# Editing a minibinder against a C1q-like domain

The target was a C1q-like domain-containing protein from Paenibacillus harenae.

Target sequence: MISKQALRKKMLTSGLGKKCGPIRHKAKRPVLCKRKGSAFSAVSNADQPISQFIQVQFNQEVFDLNNEYNPATSIFTARRSGIYVLFASINYLPATDVAGVVAIAIFANESILVDSEAIRLNGTIVSVTGIVQLRAGDRVGVFAAVSDGSGVIDPFNTRFEGSRVQ

Starting binder: SEEEDRRRFAEGVQAMRDNPEPQLAPDLRRELQAAMAKARDSLEQFRVLHKFLGRNAMRQMAASEAAQQ

Here is the predicted structure of the unmutated complex.
């Protein structure tokens, strides 16, 4: 079975991502330099217990164009500086009907990038999106907090994805 | 009632504050205490707690990776 690391190396060393360079043609039509795309999408494949605070795990990779997402750690590491669009959502099912807050936050290193919360009596889907600047090597993770003690994060609508847009 | 809901919410935030795992680094704990003192209500306290717990977790992951080199 081909490992995730072996597949990532194969994608990184292929000619598909190495088309950027000096313009070599002064001919009748221009040749545009294409940078290798950066996009990923990951989902959860099982319930995740939450007691007050966790790093949310998105352990099933849907795709990862630039080998930037590690499903074992649920951390996205930007390989290039640029402008990224990031999205994260969780589907929270509380253990009780107690009123509370559920929140989601996207961090880059020790800095919070974007966050969102909802005040619900029952389960809720909370999501956040942002257009943010990342530097090469920035590590990005998703965290959730709940004020009502405990529950589970259900895999439906629990996603982490993004793309470099510039 | 709104009063009961506010009280239950404040109690939840206090429980989250009283049971932080993992333990915060001393500098983060001091900064958290300062930020908590400035928070205007329980919702701001909850947001502050979330931010510092996430910051601490990201720091610990970075330290763990550096130690493995």
């Amino acid at each position: 079975m081909i490992s995730k690391q072996a597949l990532r190396k194969k994608m990184l060393t292929s000619g598909l991502g190495k088309k950027c360079g000096p313009i070599r043609h002064k001919a009748k039509r221009p040749v545009l330099c294409k940078r290798k795309g950066s996009a990923f999408s990951a989902v959860s494949n099982a319930d995740q217990p939450i007691s007050q605070f966790i790093q949310v795990q998105f352990n099933q990779e849907v795709f990862d164009l630039n080998n930037e997402y590690n499903p074992a750690t649920s951390i996205f590491t930007a390989r290039r500086s640029g402008i990224y669009v990031l999205f994260a959502s969780i589907n929270y099912l509380p253990a009780t009907d107690v009123a509370g807050v559920v929140a989601i936050a996207i961090f880059a290193n020790e800095s919070i990038l974007v966050d969102s919360e909802a005040i619900r009596l029952n389960g809720t889907i909370v999501s956040v999106t942002g257009i943010v600047q990342l530097r090469a090597g920035d590590r990005v993770g998703v965290f959730a907090a709940v004020s009502d003690g405990s529950g589970v994060i259900d895999p439906f609508n629990t996603r982490f994805e993004g793309s470099r847009v510039q | 009632s709104e009063e009961e809901d506010r009280r239950r919410f404040a109690e939840g935030v206090q429980a989250m504050r009283d049971n932080p795992e993992p333990q915060l680094a001393p500098d983060l704990r001091r900064e958290l205490q300062a930020a908590m003192a400035k928070a205007r209500d329980s919702l701001e306290q909850f947001r502050v707690l979330h931010k510092f717990l996430g910051r601490n977790a990201m720091r610990q992951m970075a330290a763990s990776e550096a130690a493995q080199q």

All structures and outcomes below came from computed predictions, with no affinity measured.

## The third helix and its first-helix neighbors

The first variant combined Lys51→Leu, Leu53→Val and Arg55→Tyr in the binder's third helix. The old residues touched target Ile112, Phe53 and Glu110, respectively, the last through a salt bridge. Relative to the template (the best design so far, here the starting binder), predicted binding deteriorated sharply. No reliable pose emerged. Losing two positive charges may have mattered, but the edits could not be separated.

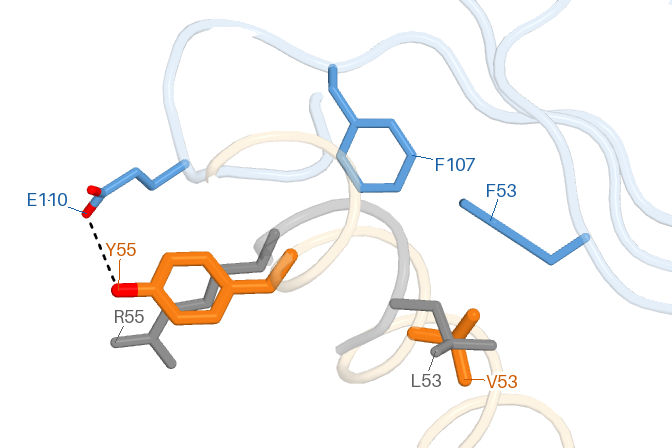
Leu53→Val and Arg55→Tyr with target Phe53, Phe107 and Glu110; in the close-ups, old side chains are gray, new ones orange and target residues blue. Each close-up shows one of several predicted models, with close polar atoms joined by dashes; the text goes by what most predictions agree on, which may be fewer bonds.

Phe9→Asp, His50→Gly and Lys51→Arg came next. First-helix Phe9 lay against target Val101 and Ser147, His50 covered a strand surface including target Phe53, Ala103, Ala105 and Phe143, and Lys51 met target Ile112. The variant was predicted to be about equivalent to the template, which stayed. Gly50 gave up most of the histidine's contacts, while Arg51 kept its partner. A salt bridge from Asp9 to target Arg120, with added packing by binder Arg8, Leu43 and Phe46, may have compensated.

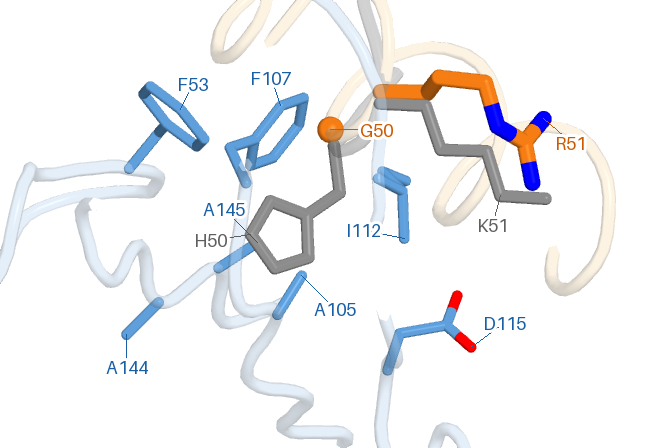
His50→Gly and Lys51→Arg with target residues including Phe53, Ala105, Phe107 and Ile112.

Met58→Ile changed a residue nestled among target Ile75, Phe107, Asn109, Arg139 and Phe143. In predicted binding, the template held a large advantage. The variant could not be placed with confidence. Both side chains are hydrophobic, so shape was the likely problem: methionine is long and flexible, whereas isoleucine branches next to the backbone.

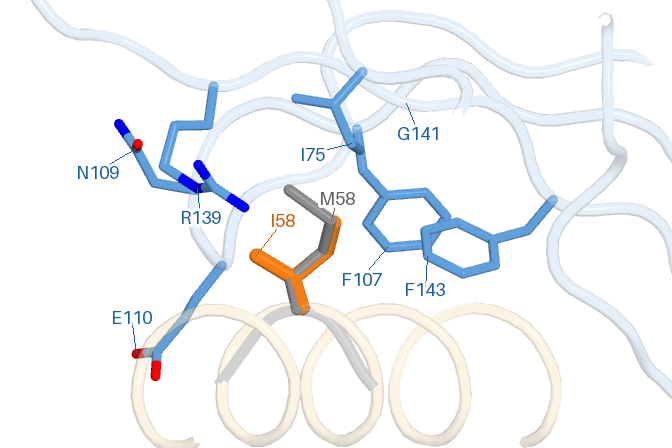
Met58→Ile with target residues including Ile75, Phe107, Arg139 and Phe143.

Asp5→Gln, in the first helix, was paired with Leu53→Phe. Asp5 only grazed target Ala99, and Leu53 rested on target Phe53. With both introduced, binding was predicted to improve, and this variant became the template. Gln5 settled against Ala99, and the binder's new Phe53 met the target's Phe53. Binder Arg8 also reached target Val98, and binder Asn19 hydrogen-bonded to target Gln52. A longer, neutral residue may have suited the nonpolar Ala99, though neither edit was tested alone.

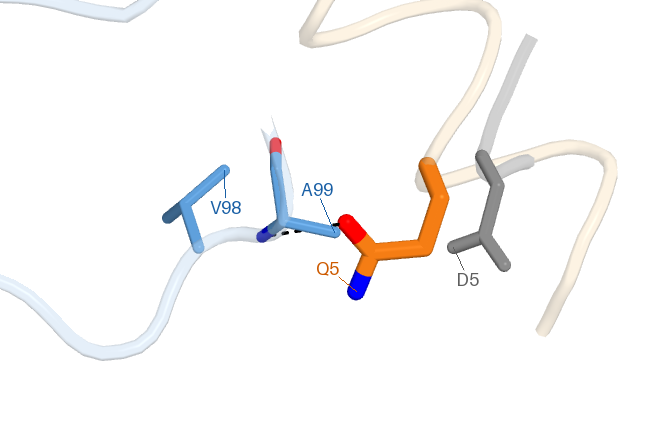
Asp5→Gln with target Val98 and Ala99.

## The strand face and its charged rim

Leu43→Arg, Arg55→Trp and Glu65→Ala spanned the third helix. Leu43 brushed target Val101 and Glu117, Arg55 leaned on target Glu110, and Glu65 formed a salt bridge with target Arg139. Predicted affinity was greatly reduced, and no dependable pose remained. Removing two charges that complemented the target was a plausible cause, but unproven.

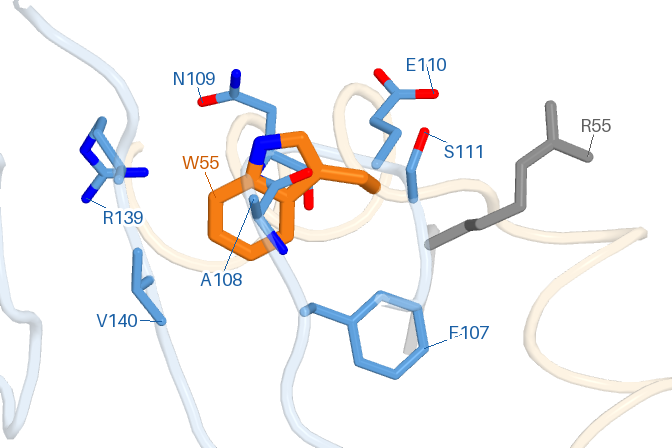
Arg55→Trp, laid onto the earlier design's pose, with target residues including Phe107, Glu110 and Arg139.

Another variant carried Phe46→Val, Arg59→Tyr and Met61→Arg. Phe46 covered target Val101, Ala103, Ala145, Val146 and Ser147; Arg59 paired with target Glu110; Met61 touched target Gln55 and Ile75. These edits were predicted to leave a far poorer binder than the template. The modelled pose was uncertain. Shrinking a broad hydrophobic contact, removing a salt bridge and placing charge beside an isoleucine could each have contributed.

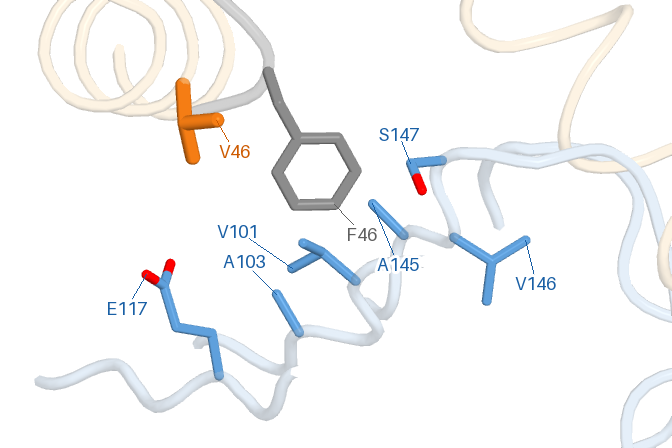
Phe46→Val, laid onto the earlier design's pose, with target residues including Val101, Ala103 and Ala145.

Val13→Thr and His50→Asn were then combined with Arg55→Trp. First-helix Val13 skimmed target Ser147, His50 covered its strand patch and hydrogen-bonded to the backbone of target Phe143, and Arg55 touched target Glu110. Relative to the template, predicted binding deteriorated severely. There was no trustworthy pose to inspect. Since glycine had been tolerated at position 50 in another combination, losing the histidine seemed an insufficient explanation; Trp55, present in an earlier heavy loss, was also suspect.

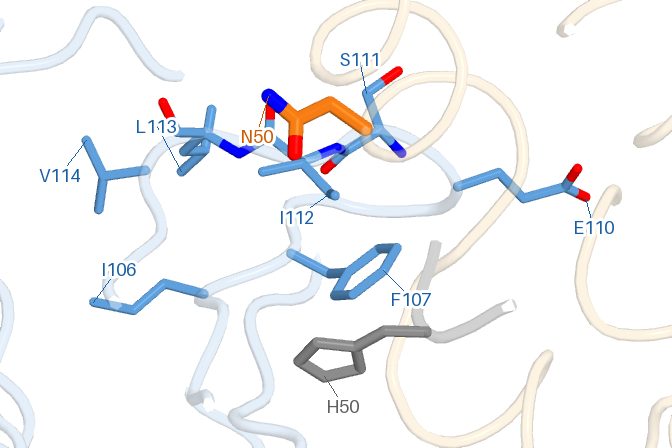
His50→Asn, laid onto the earlier design's pose, with target residues including Phe107, Ile112 and Leu113.

Phe53→Leu restored the original residue opposite target Phe53, alongside Ser64→Ala at a position without lasting target contact. Predicted binding was roughly equivalent to that of the template, which was retained. Leu53 still touched the target ring and Ala64 remained free, although binder Asn19 lost its packing on target Gln52. Apparently either large hydrophobic residue could serve at position 53.

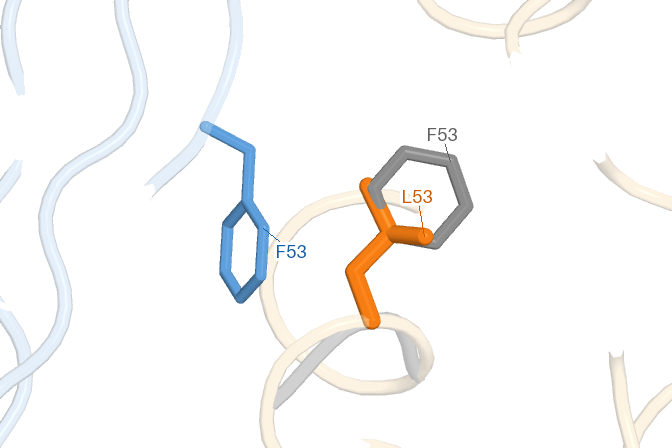
Phe53→Leu with target Phe53.

Phe9→Leu, His50→Phe and Lys51→Arg revisited an earlier trio of positions. The old residues contacted, respectively, target Val101 and Ser147, the strand patch around target Ala105 and Phe143, and target Ile112. The predicted advantage went to the variant, which became the template. Leu9 made only light contact, and Arg51 stayed on Ile112. Phe50 covered the same patch as histidine, without the backbone hydrogen bond. A nonpolar ring plausibly suited this hydrophobic surface better, though the gain belonged to the three edits together.

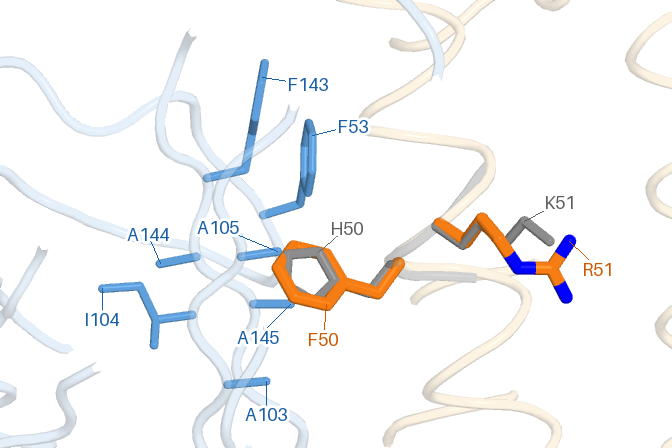
His50→Phe and Lys51→Arg with target residues including Phe53, Ala103, Ala105 and Phe143.

Phe46→Asn replaced only the ring lying over target Val101, Ala103, Ala145, Val146 and Ser147. With this edit, binding was predicted to weaken greatly. Asn46 made no steady contact and the binder shifted, losing the contacts of its Arg8 with target Val98 and of its Ala15 and Met16 with target Gln52. The ring therefore appeared to be an anchor that a small polar side chain could not replace.

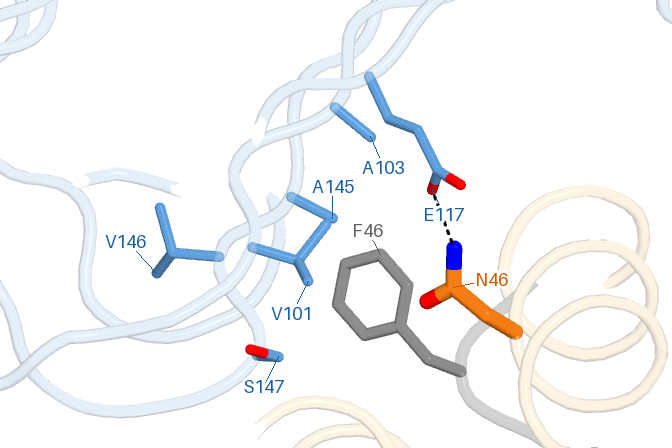
Phe46→Asn with target residues including Val101, Ala103, Ala145 and Val146.

Leu43→Phe, Phe46→Pro and Phe50→Trp altered successive helical turns. Leu43 had touched target Val101, while the two phenylalanines covered adjoining patches around target Ala103 and Ala145. Predicted affinity fell steeply. The binder adopted a different pose: Phe43 grazed target Glu117, Pro46 met target Asp115 and Glu117, and Trp50 extended to target Phe107 and Asp115. Proline removed the apparent anchor and tends to disrupt helices, so tryptophan's own effect remained unknown.

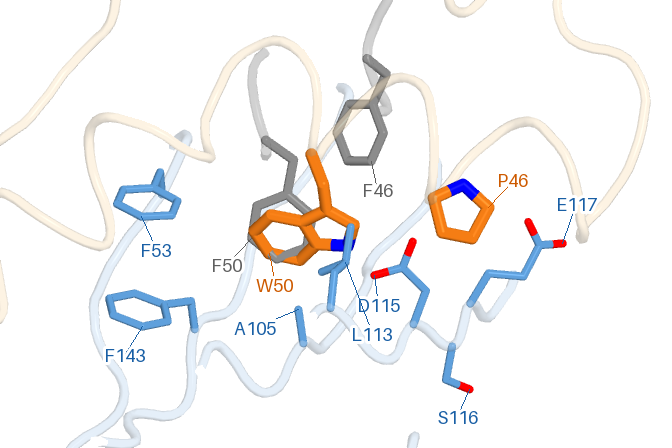
Phe50→Trp and Phe46→Pro with target residues including Phe53, Asp115, Glu117 and Phe143.

## The loops and edges of the site

Gly12→Asn, in the first helix, accompanied Phe53→Val and Arg59→Glu. Gly12 had barely reached target Ser147, binder Phe53 touched target Phe53, and Arg59 formed a salt bridge with target Glu110. The combination was predicted to make a much poorer binder. Asn12 gained a hydrogen bond to the Ser147 backbone and Val53 kept its partner, but binder Ala15 and Asn19 lost hydrogen bonds to target Gln52. Glu59 now lay near Glu110, making repulsion a likely contributor.

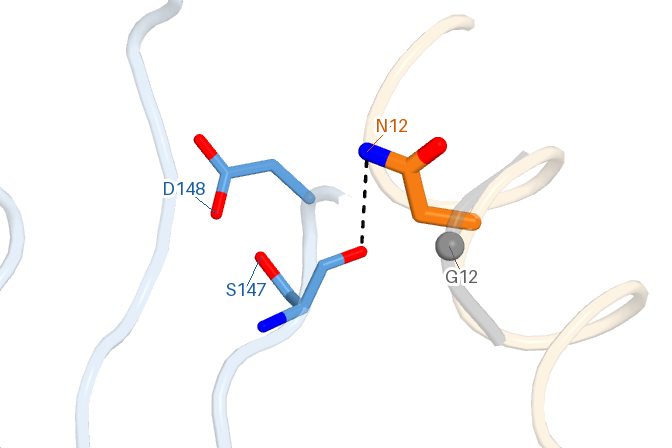
Gly12→Asn with target Ser147 and Asp148.

Met16→Phe changed a first-helix residue resting on target Gln52. Relative to the template, predicted binding deteriorated. Phe16 kept that contact and added target Ala145, so the contacts did not explain the loss. A rigid ring may simply have fitted less comfortably than methionine.

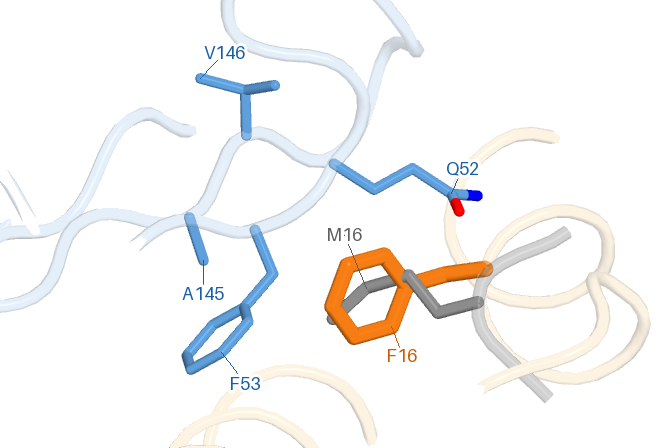
Met16→Phe with target Gln52, Phe53, Ala145 and Val146.

Gln45→Glu added a charge at a third-helix position with no persistent target contact. The variant was predicted to bind more strongly and became the template. Glu45 also stayed clear of the target, but the binder's loop engaged differently. Its Glu21 hydrogen-bonded to and packed against target Ser51, and a backbone hydrogen bond from Asn19 to target Gln52 replaced the earlier bonds from Ala15 and Asn19. The effect was presumably indirect, by a route the contacts did not reveal.

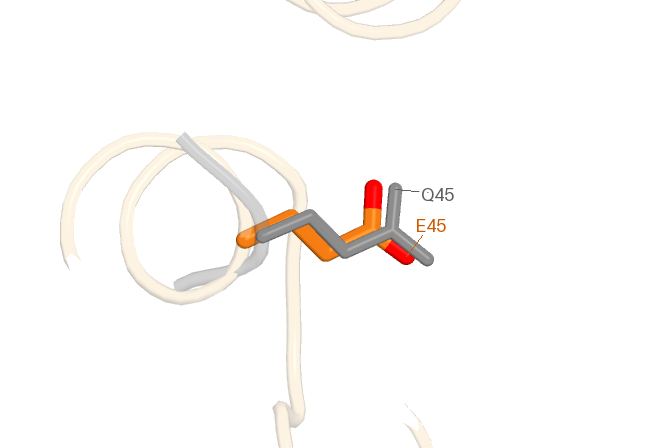
Gln45→Glu, with no target residue near enough to be drawn.

Glu21→Tyr replaced the loop residue that packed against and hydrogen-bonded to target Ser51 and Gln52. The predicted advantage lay with the template. Tyr21 found no stable contact, and binder Asn19 lost its backbone bond to Gln52. Glutamate's flexible hydrogen-bonding side chain probably suited this polar edge better than a bulky ring.

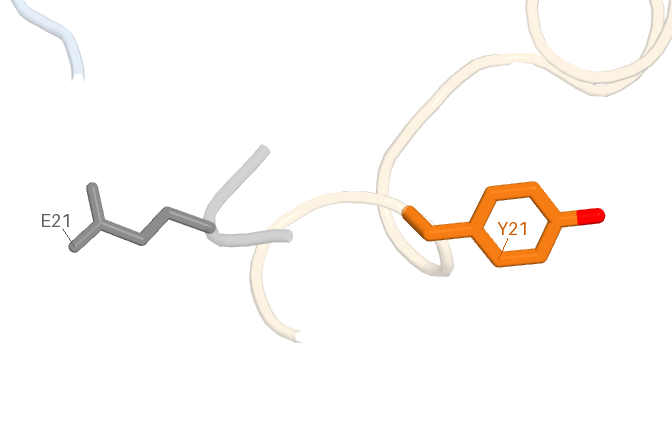
Glu21→Tyr, with the old binder laid onto the new pose and no target residue near enough to be drawn.

Phe53→Asn and Ala57→Ile changed third-helix neighbors that both touched target Phe53, with Ala57 also meeting target Phe143. Once they were introduced, binding was predicted to weaken drastically. No convincing pose was found. Asparagine offered little nonpolar surface, and isoleucine may have crowded a space sized for alanine; either could have been responsible.

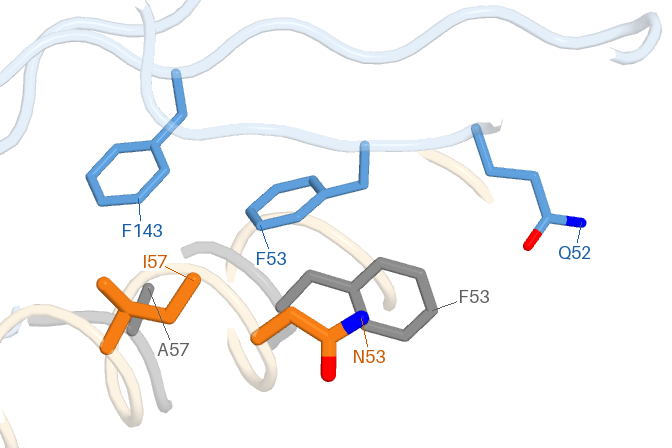
Ala57→Ile and Phe53→Asn with target Gln52, Phe53 and Phe143.

Glu21→Asp, Phe53→His and Glu65→Lys altered the contacts with target Ser51 and Gln52, target Phe53, and target Arg139, respectively. Predicted affinity was reduced. His53 still met the target ring, but Asp21 disengaged and binder Asn19 lost its backbone bond to Gln52. Lys65 put a positive charge beside Arg139, where a salt bridge had been. Both the shorter loop side chain and the repulsion could have contributed.

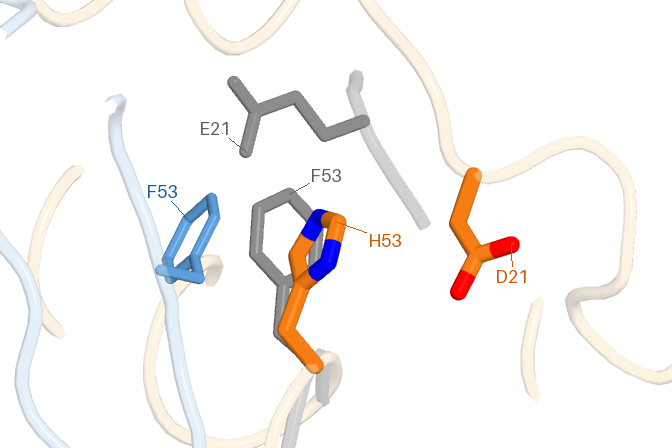
Glu21→Asp and Phe53→His with target Phe53, the old binder laid onto the new pose.

Arg55→Phe exchanged the residue beside target Glu110 for an aromatic one. Against the template, it was predicted to leave a poorer binder. Phe55 lay on target Phe107, Ser111, Ile112 and Leu113, and binder Arg8 gained a salt bridge to target Asp148, among other new contacts. However, binder Glu21 lost contacts with target Ser51 and Gln52. The extra packing apparently failed to offset these losses and the missing positive charge.

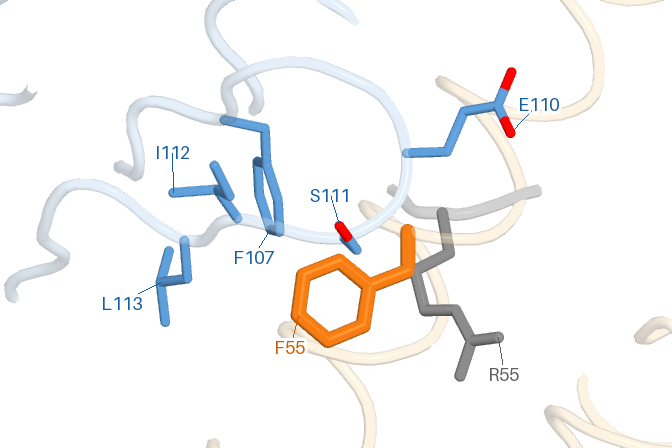
Arg55→Phe with target Phe107, Glu110, Ser111, Ile112 and Leu113.

Arg55→Glu reversed the charge of the same residue next to target Glu110. Relative to the template, predicted binding deteriorated. Glu55 only brushed target Phe107 and Glu110, binder Glu21 let go of target Ser51, and binder Asn19 traded its backbone bond to target Gln52 for another hydrogen bond. Every variant lacking Arg55 had fared worse, consistent with a preference for positive charge there.

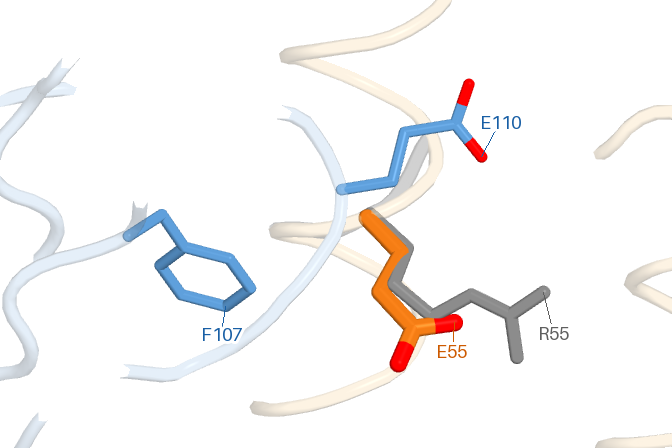
Arg55→Glu with target Phe107 and Glu110.

## The whole interface

The best design carried Asp5→Gln, Phe9→Leu, Gln45→Glu, His50→Phe, Lys51→Arg and Leu53→Phe. It had a confidently modelled interface and was predicted to bind far better than the starting binder.

Final binder: SEEEQRRRLAEGVQAMRDNPEPQLAPDLRRELQAAMAKARDSLEEFRVLFRFFGRNAMRQMAASEAAQQ

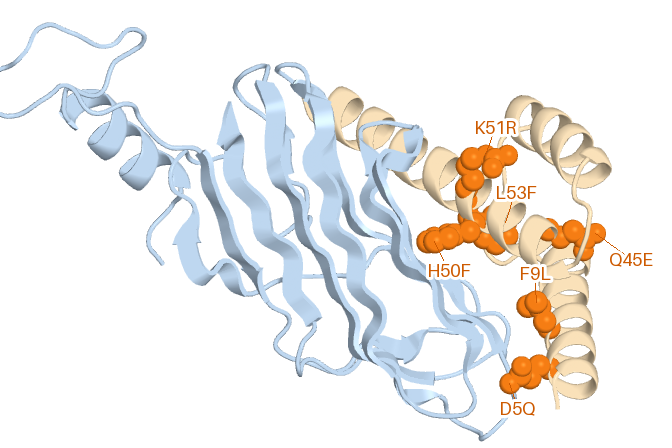
The final complex, with the target pale blue, the binder pale orange and side chains differing from the start as orange spheres.

The predictions favored a hydrophobic third-helix face laid across the target's strands. Binder Phe46, over target Val101, Ala103 and Ala145, and flexible Met58, beside target Phe107 and Phe143, were the clearest anchors. Phenylalanine at binder position 50 belonged to a favored combination, position 53 accepted phenylalanine or leucine, and a small residue at 57 looked prudent.

Around this core, the predictions favored complementary charges: binder Arg55 and Arg59 near target Glu110, and binder Glu65 opposite target Arg139, although only Arg55 was tested alone. Binder Arg47 paired with target Glu117 but was never varied. At the polar edge formed by target Ser51 and Gln52, binder Met16 and Glu21 were preferred, with Glu45 apparently helping from a distance.

The changes to avoid, by these predictions, were a small or polar residue at binder position 46, isoleucine at 58, aromatic rings at 16, 21 or 55, and like charges facing target Glu110 or Arg139.